Designing a minibinder against a Deinococcus universal stress protein

The target is a universal stress protein from Deinococcus.

Target sequence: MDVPDGQPAAHEVVVVAIAAEDTAARLIRRGGQLAERLHGELHVVTVRSEPLTQEQARLLDVCREITAALGGHFEVLEPGEGMGAALVGYSRRVHATQMVMGETSRSRWAELLRGDIIKYVLRQTRGVDVHVISRD

Starting binder sequence: SLEEEIKNQVSFTIEDEDDPIVPEEATGNRITFHIPRKRVKKNLAELQALVASLGDKEDPLVIHLAKKSAELLKYFASQ

Predicted starting complex, target first:
């Protein structure tokens, strides 16, 4: 039951952004645990970039399987105007409340520092928290 | 100001390996950096080095991250 009495009941939507890397499975599981704790949706997204090597394709297949096992949605996004814009666009479309991403490469830190994701968070109405997970 | 918003919206959490992400009870526009306790000095130094490579810009976020990472590194160096 939706409750409009002052505020609707919070519906949590967790978006986990991954790349075709060996750390992606761990990130998906952590995001899935968050989604489960919140009784919310799990979305795992990756932004399509270059043609994938055979190993990268296998890694994404594993990520797809893990996501399905967790009851989540797995999506491959077109890059459009860049990785940050694609992630922000998807997150808005699904009404993300939590975003989870890894400190996976130099480019991801640079996108955070140039503010694409941060501008998204600052421009949204309240309700979007971003979690940046350092590599082990 | 944007600088004050950034200070209130950016935080660091030092975590043990595989600690669950603890969601904020109240919704907010927050960014939390989750740093493993075993590697806190290394991870903060890497962040500081990246920020310094961008550090002549007048971006309030870059300025804040540079200051915060330096404060945390000093704290952990004193432990």
């Amino acid at each position: 039951m939706d409750v409009p009495d002052g505020q609707p009941a919070a519906h949590e939507v967790v978006v986990v952004a991954i790349a075709a890397e060996d750390t992606a499975a761990r990130l998906i599981r952590r995001g899935g645990q968050l989604a489960e704790r919140l009784h919310g949706e799990l979305h795992v997204v990756t932004v399509r970039s270059e043609p994938l090597t055979q190993e990268q394709a296998r890694l994404l297949d594993v990520c797809r399987e893990i996501t399905a096992a967790l009851g989540g949605h797995f999506e491959v996004l077109e890059p459009g105007e860049g990785m940050g814009a694609a992630l922000v666009g998807y997150s808005r479309r699904v009404h993300a409340t939590q975003m989870v991403m890894g400190e996976t490469s130099r480019s991801r830190w640079a996108e955070l520092l140039r503010g694409d994701i941060i501008k998204y968070v600052l421009r949204q109405t309240r309700g979007v928290d971003v979690h940046v997970i350092s590599r082990d | 100001s944007l600088e004050e918003e950034i200070k209130n919206q950016v935080s660091f959490t030092i975590e043990d390996e595989d600690d669950p992400i603890v969601p904020e009870e109240a919704t907010g526009n927050r960014i939390t950096f989750h740093i493993p306790r075993k590697r806190v000095k290394k991870n903060l130094a890497e962040l500081q080095a990246l920020v310094a490579s961008l550090g002549d810009k007048e971006d309030p976020l870059v300025i804040h991250l540079a200051k915060k990472s330096a404060e945390l590194l000093k704290y952990f160096a004193s432990q």

All structures and binding outcomes here are computed predictions, and none was checked by experiment.

The first design made the binder replacements P23S and N29Q in a loop. P23 had rested against the target's L34 and L38, and N29 had hydrogen-bonded to the backbone of its V121. Predicted binding hardly changed, so the starting binder remained the current lead. S23 hydrogen-bonded to the target's Q98 and Q29 to its Q124 backbone, perhaps compensating for the lost contacts.

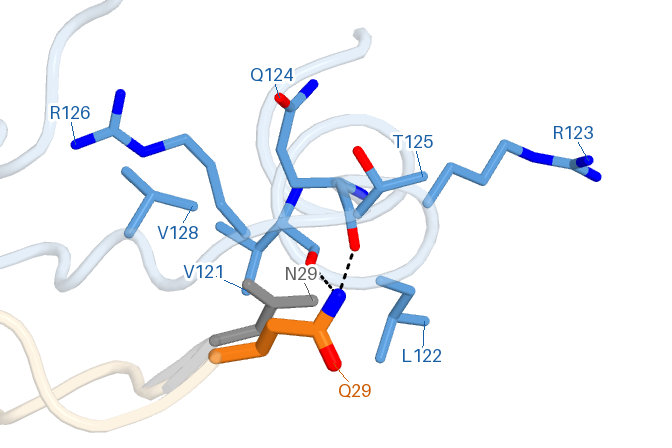
N29Q near target residues V121 to R126 and V128, with the old side chain gray, the new one orange and the target blue. Here and below, any dashes link polar atoms that lie close in one sampled model; the text counts only contacts that most of the models share.

R30L altered the binder's second strand, where R30 made backbone hydrogen bonds with the target's D129 and V130. The modelled interface was about as good, and the current lead stood. Leucine lost the D129 bond but kept the pairing with V130, which needs only backbone atoms.

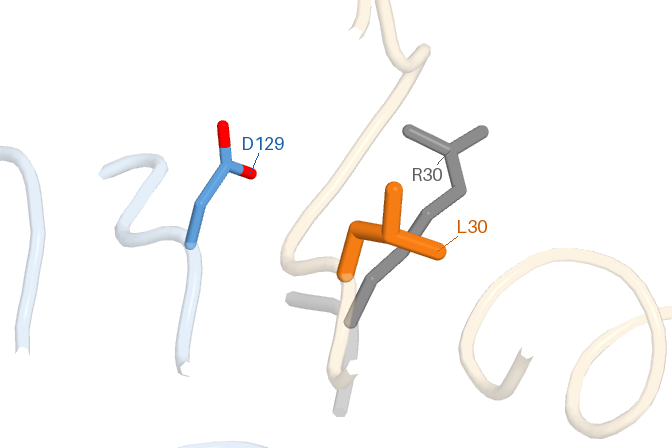
R30L beside the target's D129.

Next came I31V and R39L. The strand residue I31 had nestled against the target's I118 and V130, while R39, in the second helix, touched its D136. Predicted binding stayed level and neither replacement was kept. Both new residues retained those contacts, and V31 added the target's L122. Valine, also branched and nonpolar, apparently suited this hydrophobic patch.

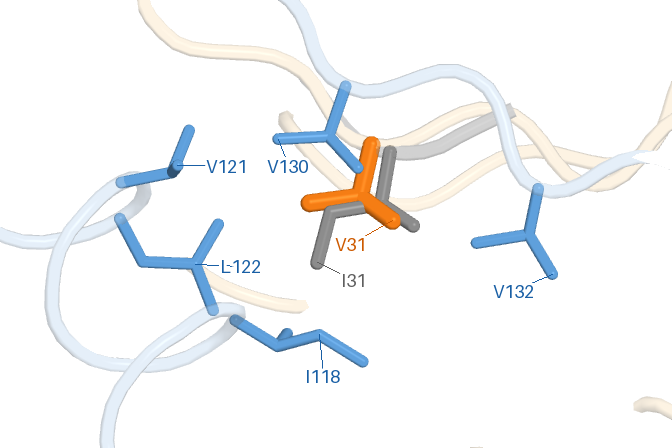
I31V among the target's I118, V121, L122, V130 and V132.

T27D and N29L changed loop residues that had contacted the target's G127 and V121, respectively. This pair was predicted to bind much like the current lead and was set aside. D27 found no lasting partner and L29 only grazed the target's D129. The binder's R30 took over the hydrogen bond to V121, possibly cushioning the loss.

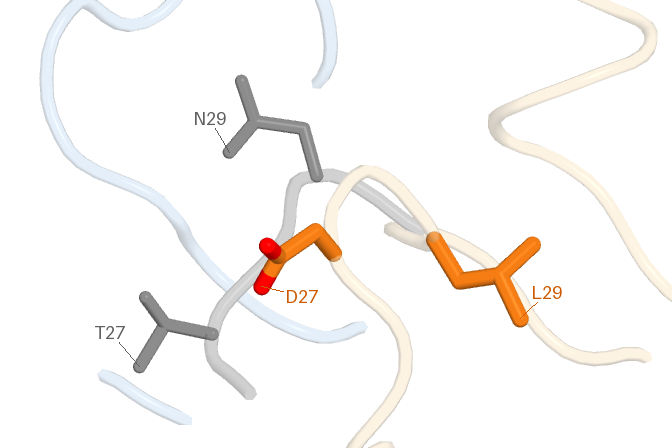
N29L and T27D, with the old binder overlaid on the new pose and no target residue near enough to draw.

I31E was combined with L54I, at a loop leucine that leaned on the target's L113. The design was predicted to bind far worse and was dropped. It could not be placed reliably on the target, leaving its contacts unknown. Burying a charge against the target's I118 and V130 would be costly, making I31E the likelier cause, though it was not tested alone.

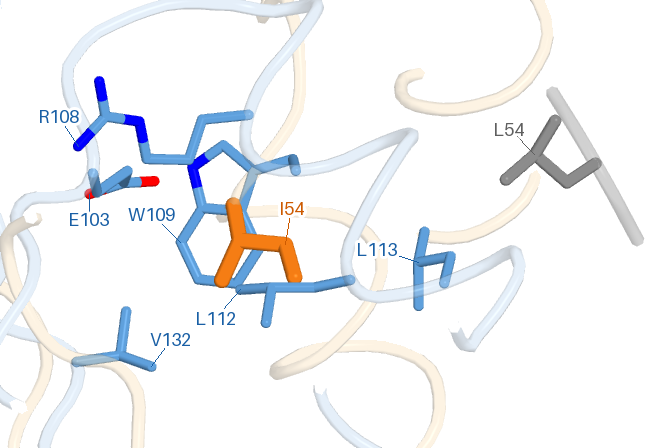
L54I, with the variant overlaid on the earlier pose, near the target's W109, L112 and L113.

Another design introduced H34Y and L50Y. On the strand, H34 had hydrogen-bonded to the target's H131, lain against H131 and I133, and paired with V132 and S134. In the second helix, L50 touched the target's W109 and L113. The modelled interface improved, and this became the current lead. Y34 preserved nearly all of histidine's contacts, while Y50 also reached the target's A110. Larger rings may have covered these surfaces more fully, but the credit could not be divided between them.

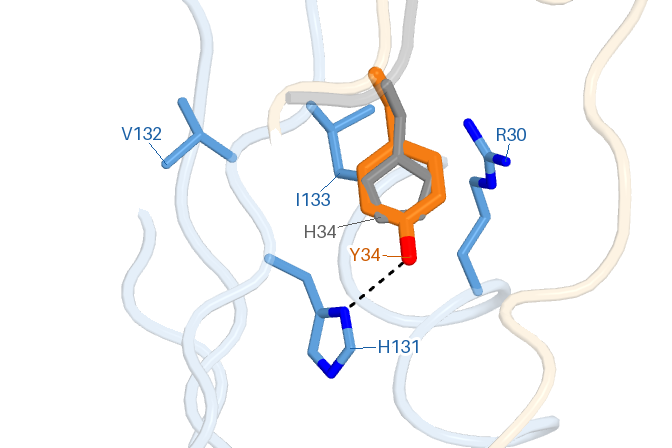
H34Y beside the target's R30, H131, V132 and I133.

T27R replaced a loop threonine that by now had no consistent contact with the target. It was predicted to strengthen binding and was carried forward. Arginine had no consistent partner either, but the binder shifted, bringing L2 of its first helix against the target's R30 and Q33, and E5 against its R26. The benefit seemed indirect, and the local contacts did not explain it.

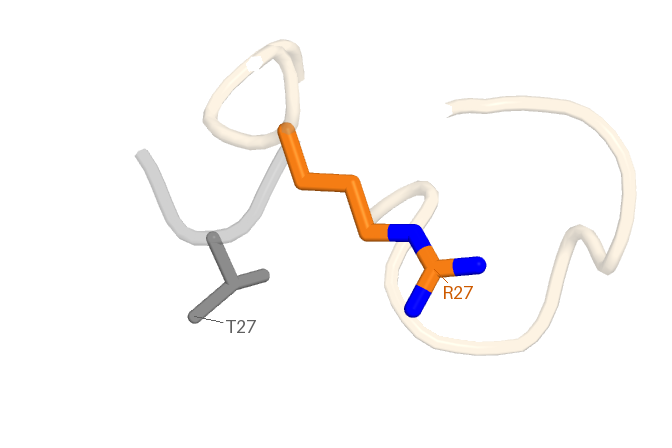
T27R, with the old binder overlaid on the new pose and no target residue within drawing range.

L2F and D16I followed. L2 lay against the target's R29, R30 and Q33, whereas the loop residue D16 had no regular partner. Predicted binding was essentially unchanged, as was the current lead. F2 touched the same residues and I16 stayed free, suggesting that extra hydrophobic bulk offered little here.

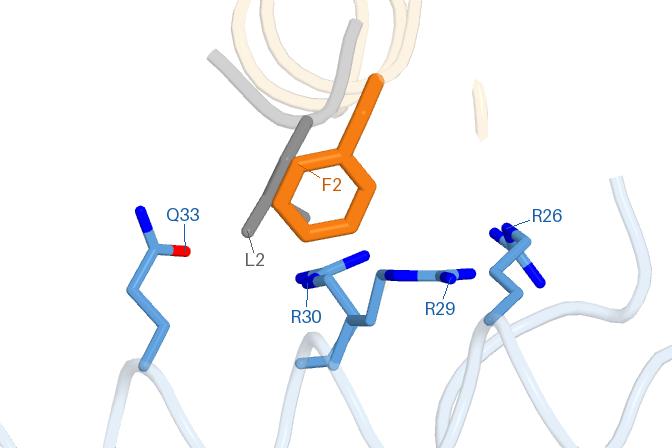
L2F beside the target's R26, R29, R30 and Q33.

Y34S removed the ring that lay over the target's H131 and I133, along with the hydroxyl group. The modelled interface held steady, and tyrosine was retained. Serine lost the contact and hydrogen bond with H131 but kept I133 and the backbone pairing with V132 and S134. That pairing probably mattered more than the ring.

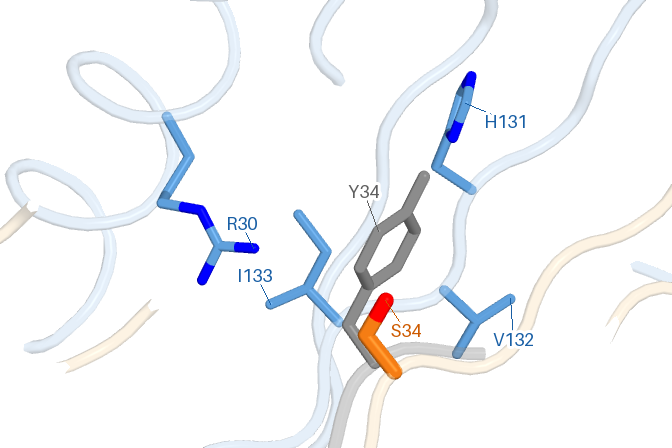
Y34S near the target's H131, V132 and I133.

L47I reshaped a side chain in the second helix that touched the target's W109. This design was predicted to bind better and took over as the current lead. I47 still met W109, while the binder's N43 gained a hydrogen bond to it, Y50 settled against it, and E58 formed a salt bridge with the target's R114. The gain may have come from a subtle reseating of the helix.

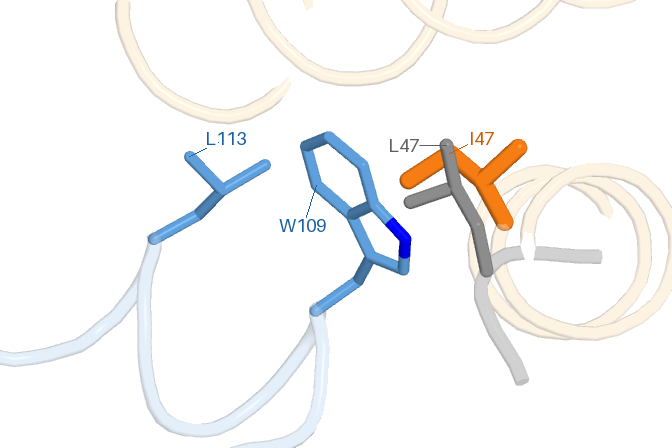
L47I beside the target's W109 and L113.

E5K and L54K introduced lysines into the first helix and a loop. E5 had formed salt bridges with the target's R26 and R30, and L54 now only brushed its R114. The modelled interface deteriorated sharply, and both were rejected. K5 turned to the target's D136, while K54 made no lasting contact. Reversing the charge beside arginines was a plausible cause, but both designs altering position 54 had fared badly, so L54K could not be cleared.

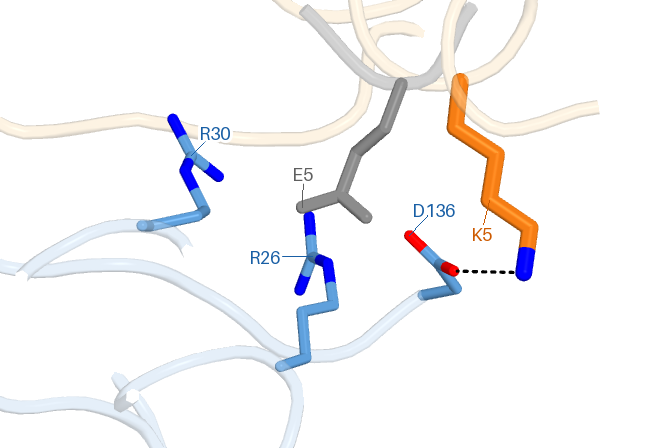
E5K with the target's R26, R30 and D136.

D59R changed a loop aspartate that formed a salt bridge with the target's R123. It was predicted to weaken binding greatly and was discarded. R59 found no stable partner, the binder shifted, and its E5 lost hold of the target's R26. Exchanging attraction for likely repulsion probably unsettled the pose.

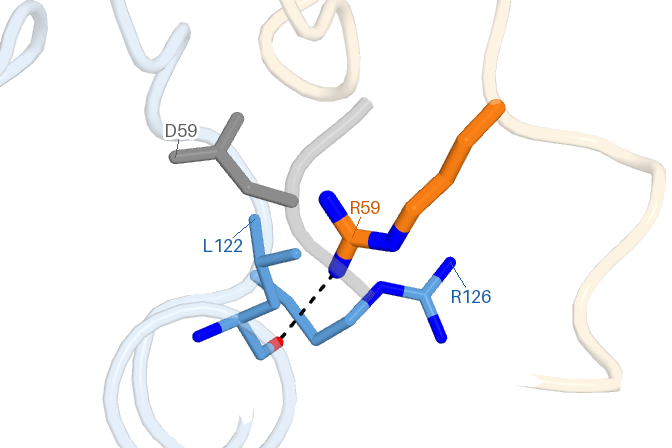
D59R near the target's L122 and R126, with the old binder overlaid on the new pose.

In the third helix, V62E replaced a valine lying against the target's L113 and K119. The design was predicted to bind worse, so valine stayed. E62 made a salt bridge with K119 and touched L113 and R114, but the binder's E58 lost its bridge to R114 and Y50 left W109. The new ion pair apparently did not repay placing a charge against leucine.

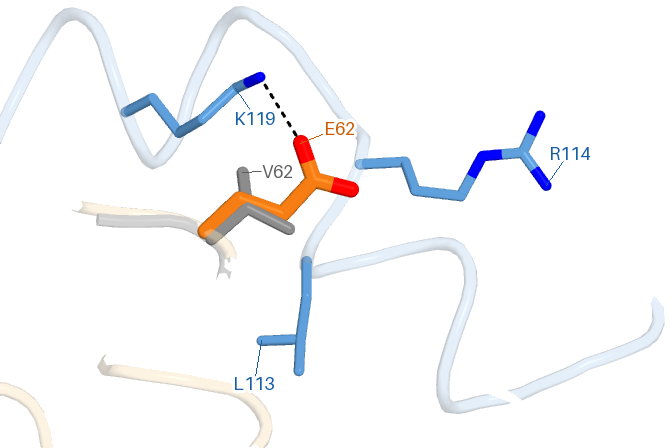
V62E among the target's L113, R114 and K119.

E25M altered a loop glutamate that only skimmed the target's T125 and R126. Predicted binding fell steeply, and the current lead was kept. Methionine made no regular contact, and the binder moved, with L2 leaving the target's R30 and E5 its R26. The negative charge may have helped orient the binder on this arginine-rich surface, though the slight original contact did not explain so large a loss.

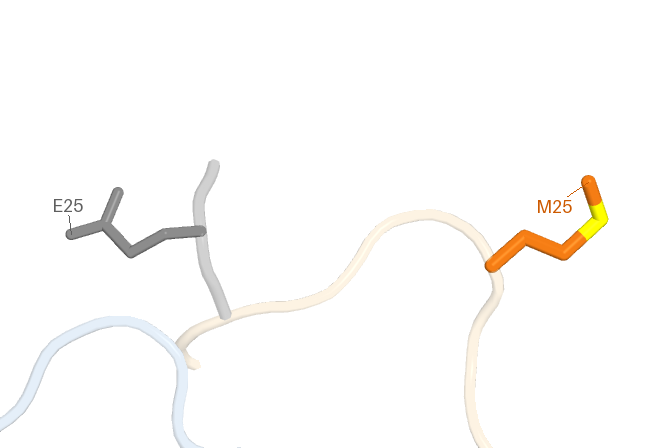
E25M, with the old binder overlaid on the new pose and no target residue close enough to show.

N43Q and I47A both concerned the target's W109, to which N43 hydrogen-bonded and against which I47 rested. The modelled interface was neither clearly better nor worse, and the pair was not adopted. Q43 scarcely reached W109, but A47 still touched it. Neither the hydrogen bond nor isoleucine's bulk therefore appeared essential, although a new salt bridge from the binder's R39 to the target's E103 may have compensated.

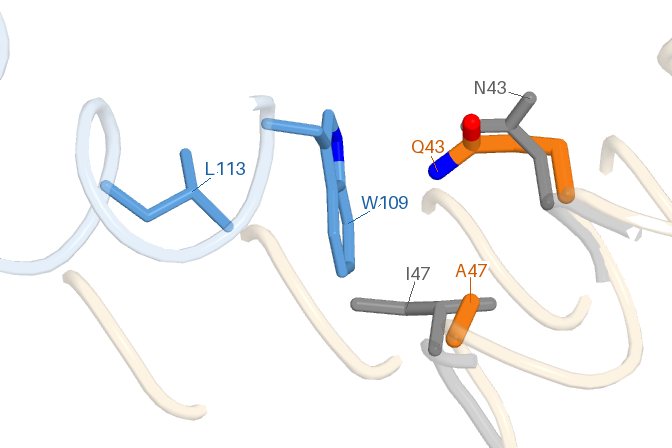
I47A and N43Q near the target's W109 and L113.

R27K was paired with Y34W. R27 made only glancing contact with the target's R126 and G127, and Y34 lay over its H131 and I133. The combination was predicted to bind much worse and was abandoned. K27 had no lasting partner, while W34 kept tyrosine's contacts and added the target's R30. Elsewhere, the binder's N29 lost a hydrogen bond to T125, and N43 and Y50 lost their contacts with W109. Either the bulkier ring or the altered loop could have disturbed the fit.

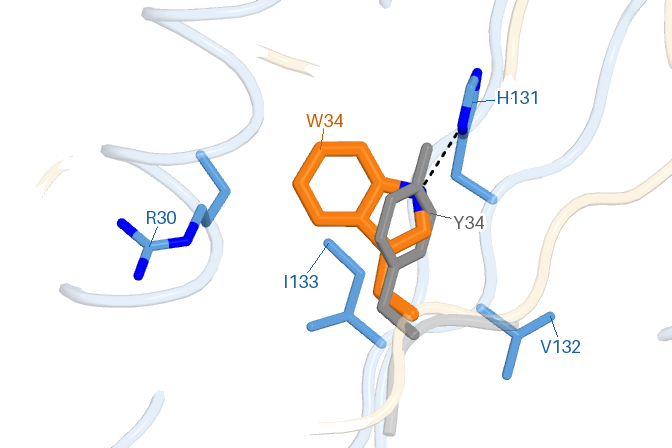
Y34W beside the target's R30, H131, V132 and I133.

E46K reversed a charge in the second helix, where glutamate touched the target's R108 and W109 and hydrogen-bonded to the W109 backbone. The modelled interface deteriorated, so glutamate remained. Lysine made no persistent contact, and the binder's Y50 lost W109 and A110. Lysine cannot accept a hydrogen bond and was probably repelled by R108.

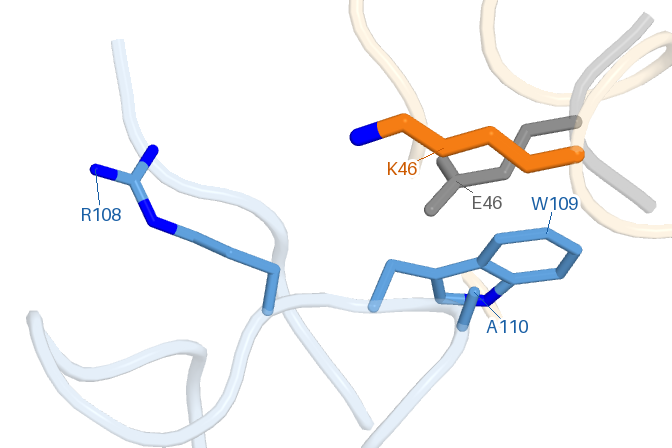
E46K near the target's R108, W109 and A110.

L73I changed a leucine in the third helix at the fringe of the target's W109. It was predicted to weaken binding severely and was not kept. I73 had no consistent target contact, and the binder's I31 lost the target's I118 and V132. Isoleucine branches close to the backbone and may have disturbed the binder's own packing, but direct contacts offered little explanation.

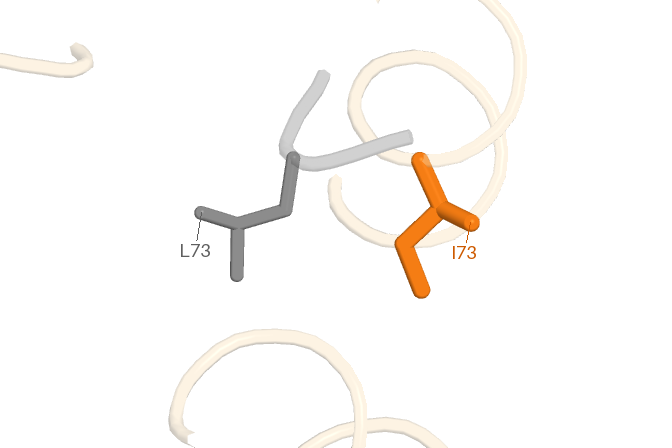
L73I, with the old binder overlaid on the new pose and no target residue near enough to appear.

N43P replaced the helical asparagine that hydrogen-bonded to the target's W109. Predicted binding was far weaker, and the current lead stood. Proline made no lasting contact, and the binder's I47 and Y50 both came away from W109. Since glutamine had been tolerated alongside I47A, distortion of the helix was a likelier cause than the missing hydrogen bond.

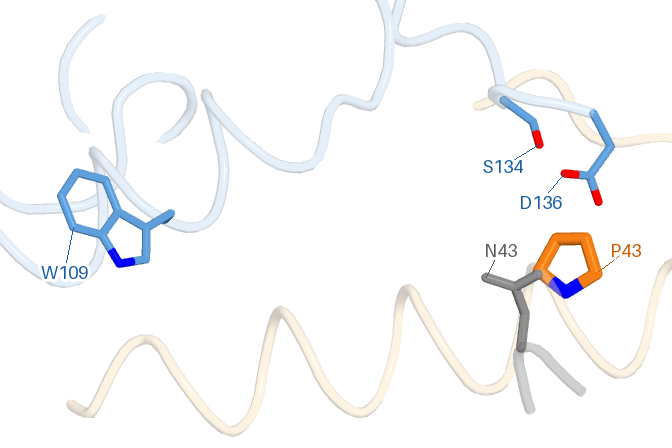
N43P near the target's W109, S134 and D136.

The best design overall carried T27R, H34Y, L47I and L50Y. It was predicted to bind far better than the starting binder, and its interface was modelled with confidence.

Final binder sequence: SLEEEIKNQVSFTIEDEDDPIVPEEARGNRITFYIPRKRVKKNLAEIQAYVASLGDKEDPLVIHLAKKSAELLKYFASQ

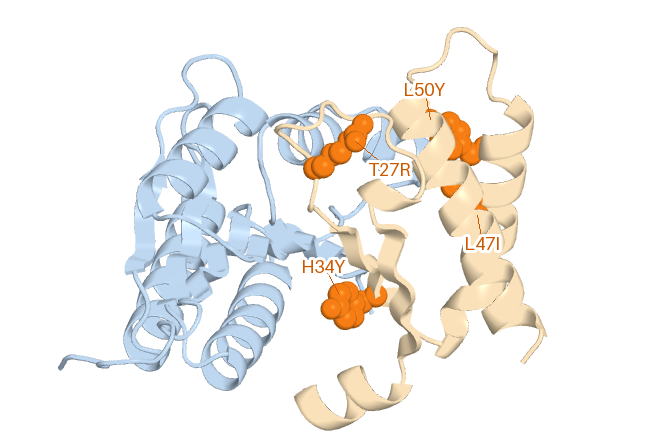
The final complex, with the target pale blue, the binder pale orange and the side chains that differ from the start as orange spheres.

The predictions favored a binder whose residues 30 to 34 paired backbone to backbone with the target's strand from V128 to S134. Side chains at binder positions 30 and 34 had some freedom, while position 31 suited a branched hydrophobe facing the target's I118 and V130. The target's W109 and L113 were best covered by nonpolar surface, supplied by the binder's F33, I47, Y50, V62 and L65. Around this core, the models preferred acidic binder residues near target arginines: E5 by R26 and R30, E46 by R108, D59 by R123 and, less clearly, E25 by R126. Arginine at binder position 27 and leucine at 73 were also favored, despite little direct contact.

The predictions argued against positive charges at binder positions 46 and 59, and probably 5, against glutamate at 62, and probably 31, and against proline at 43. Changes at position 54 and the pairing of R27K with Y34W also warranted caution.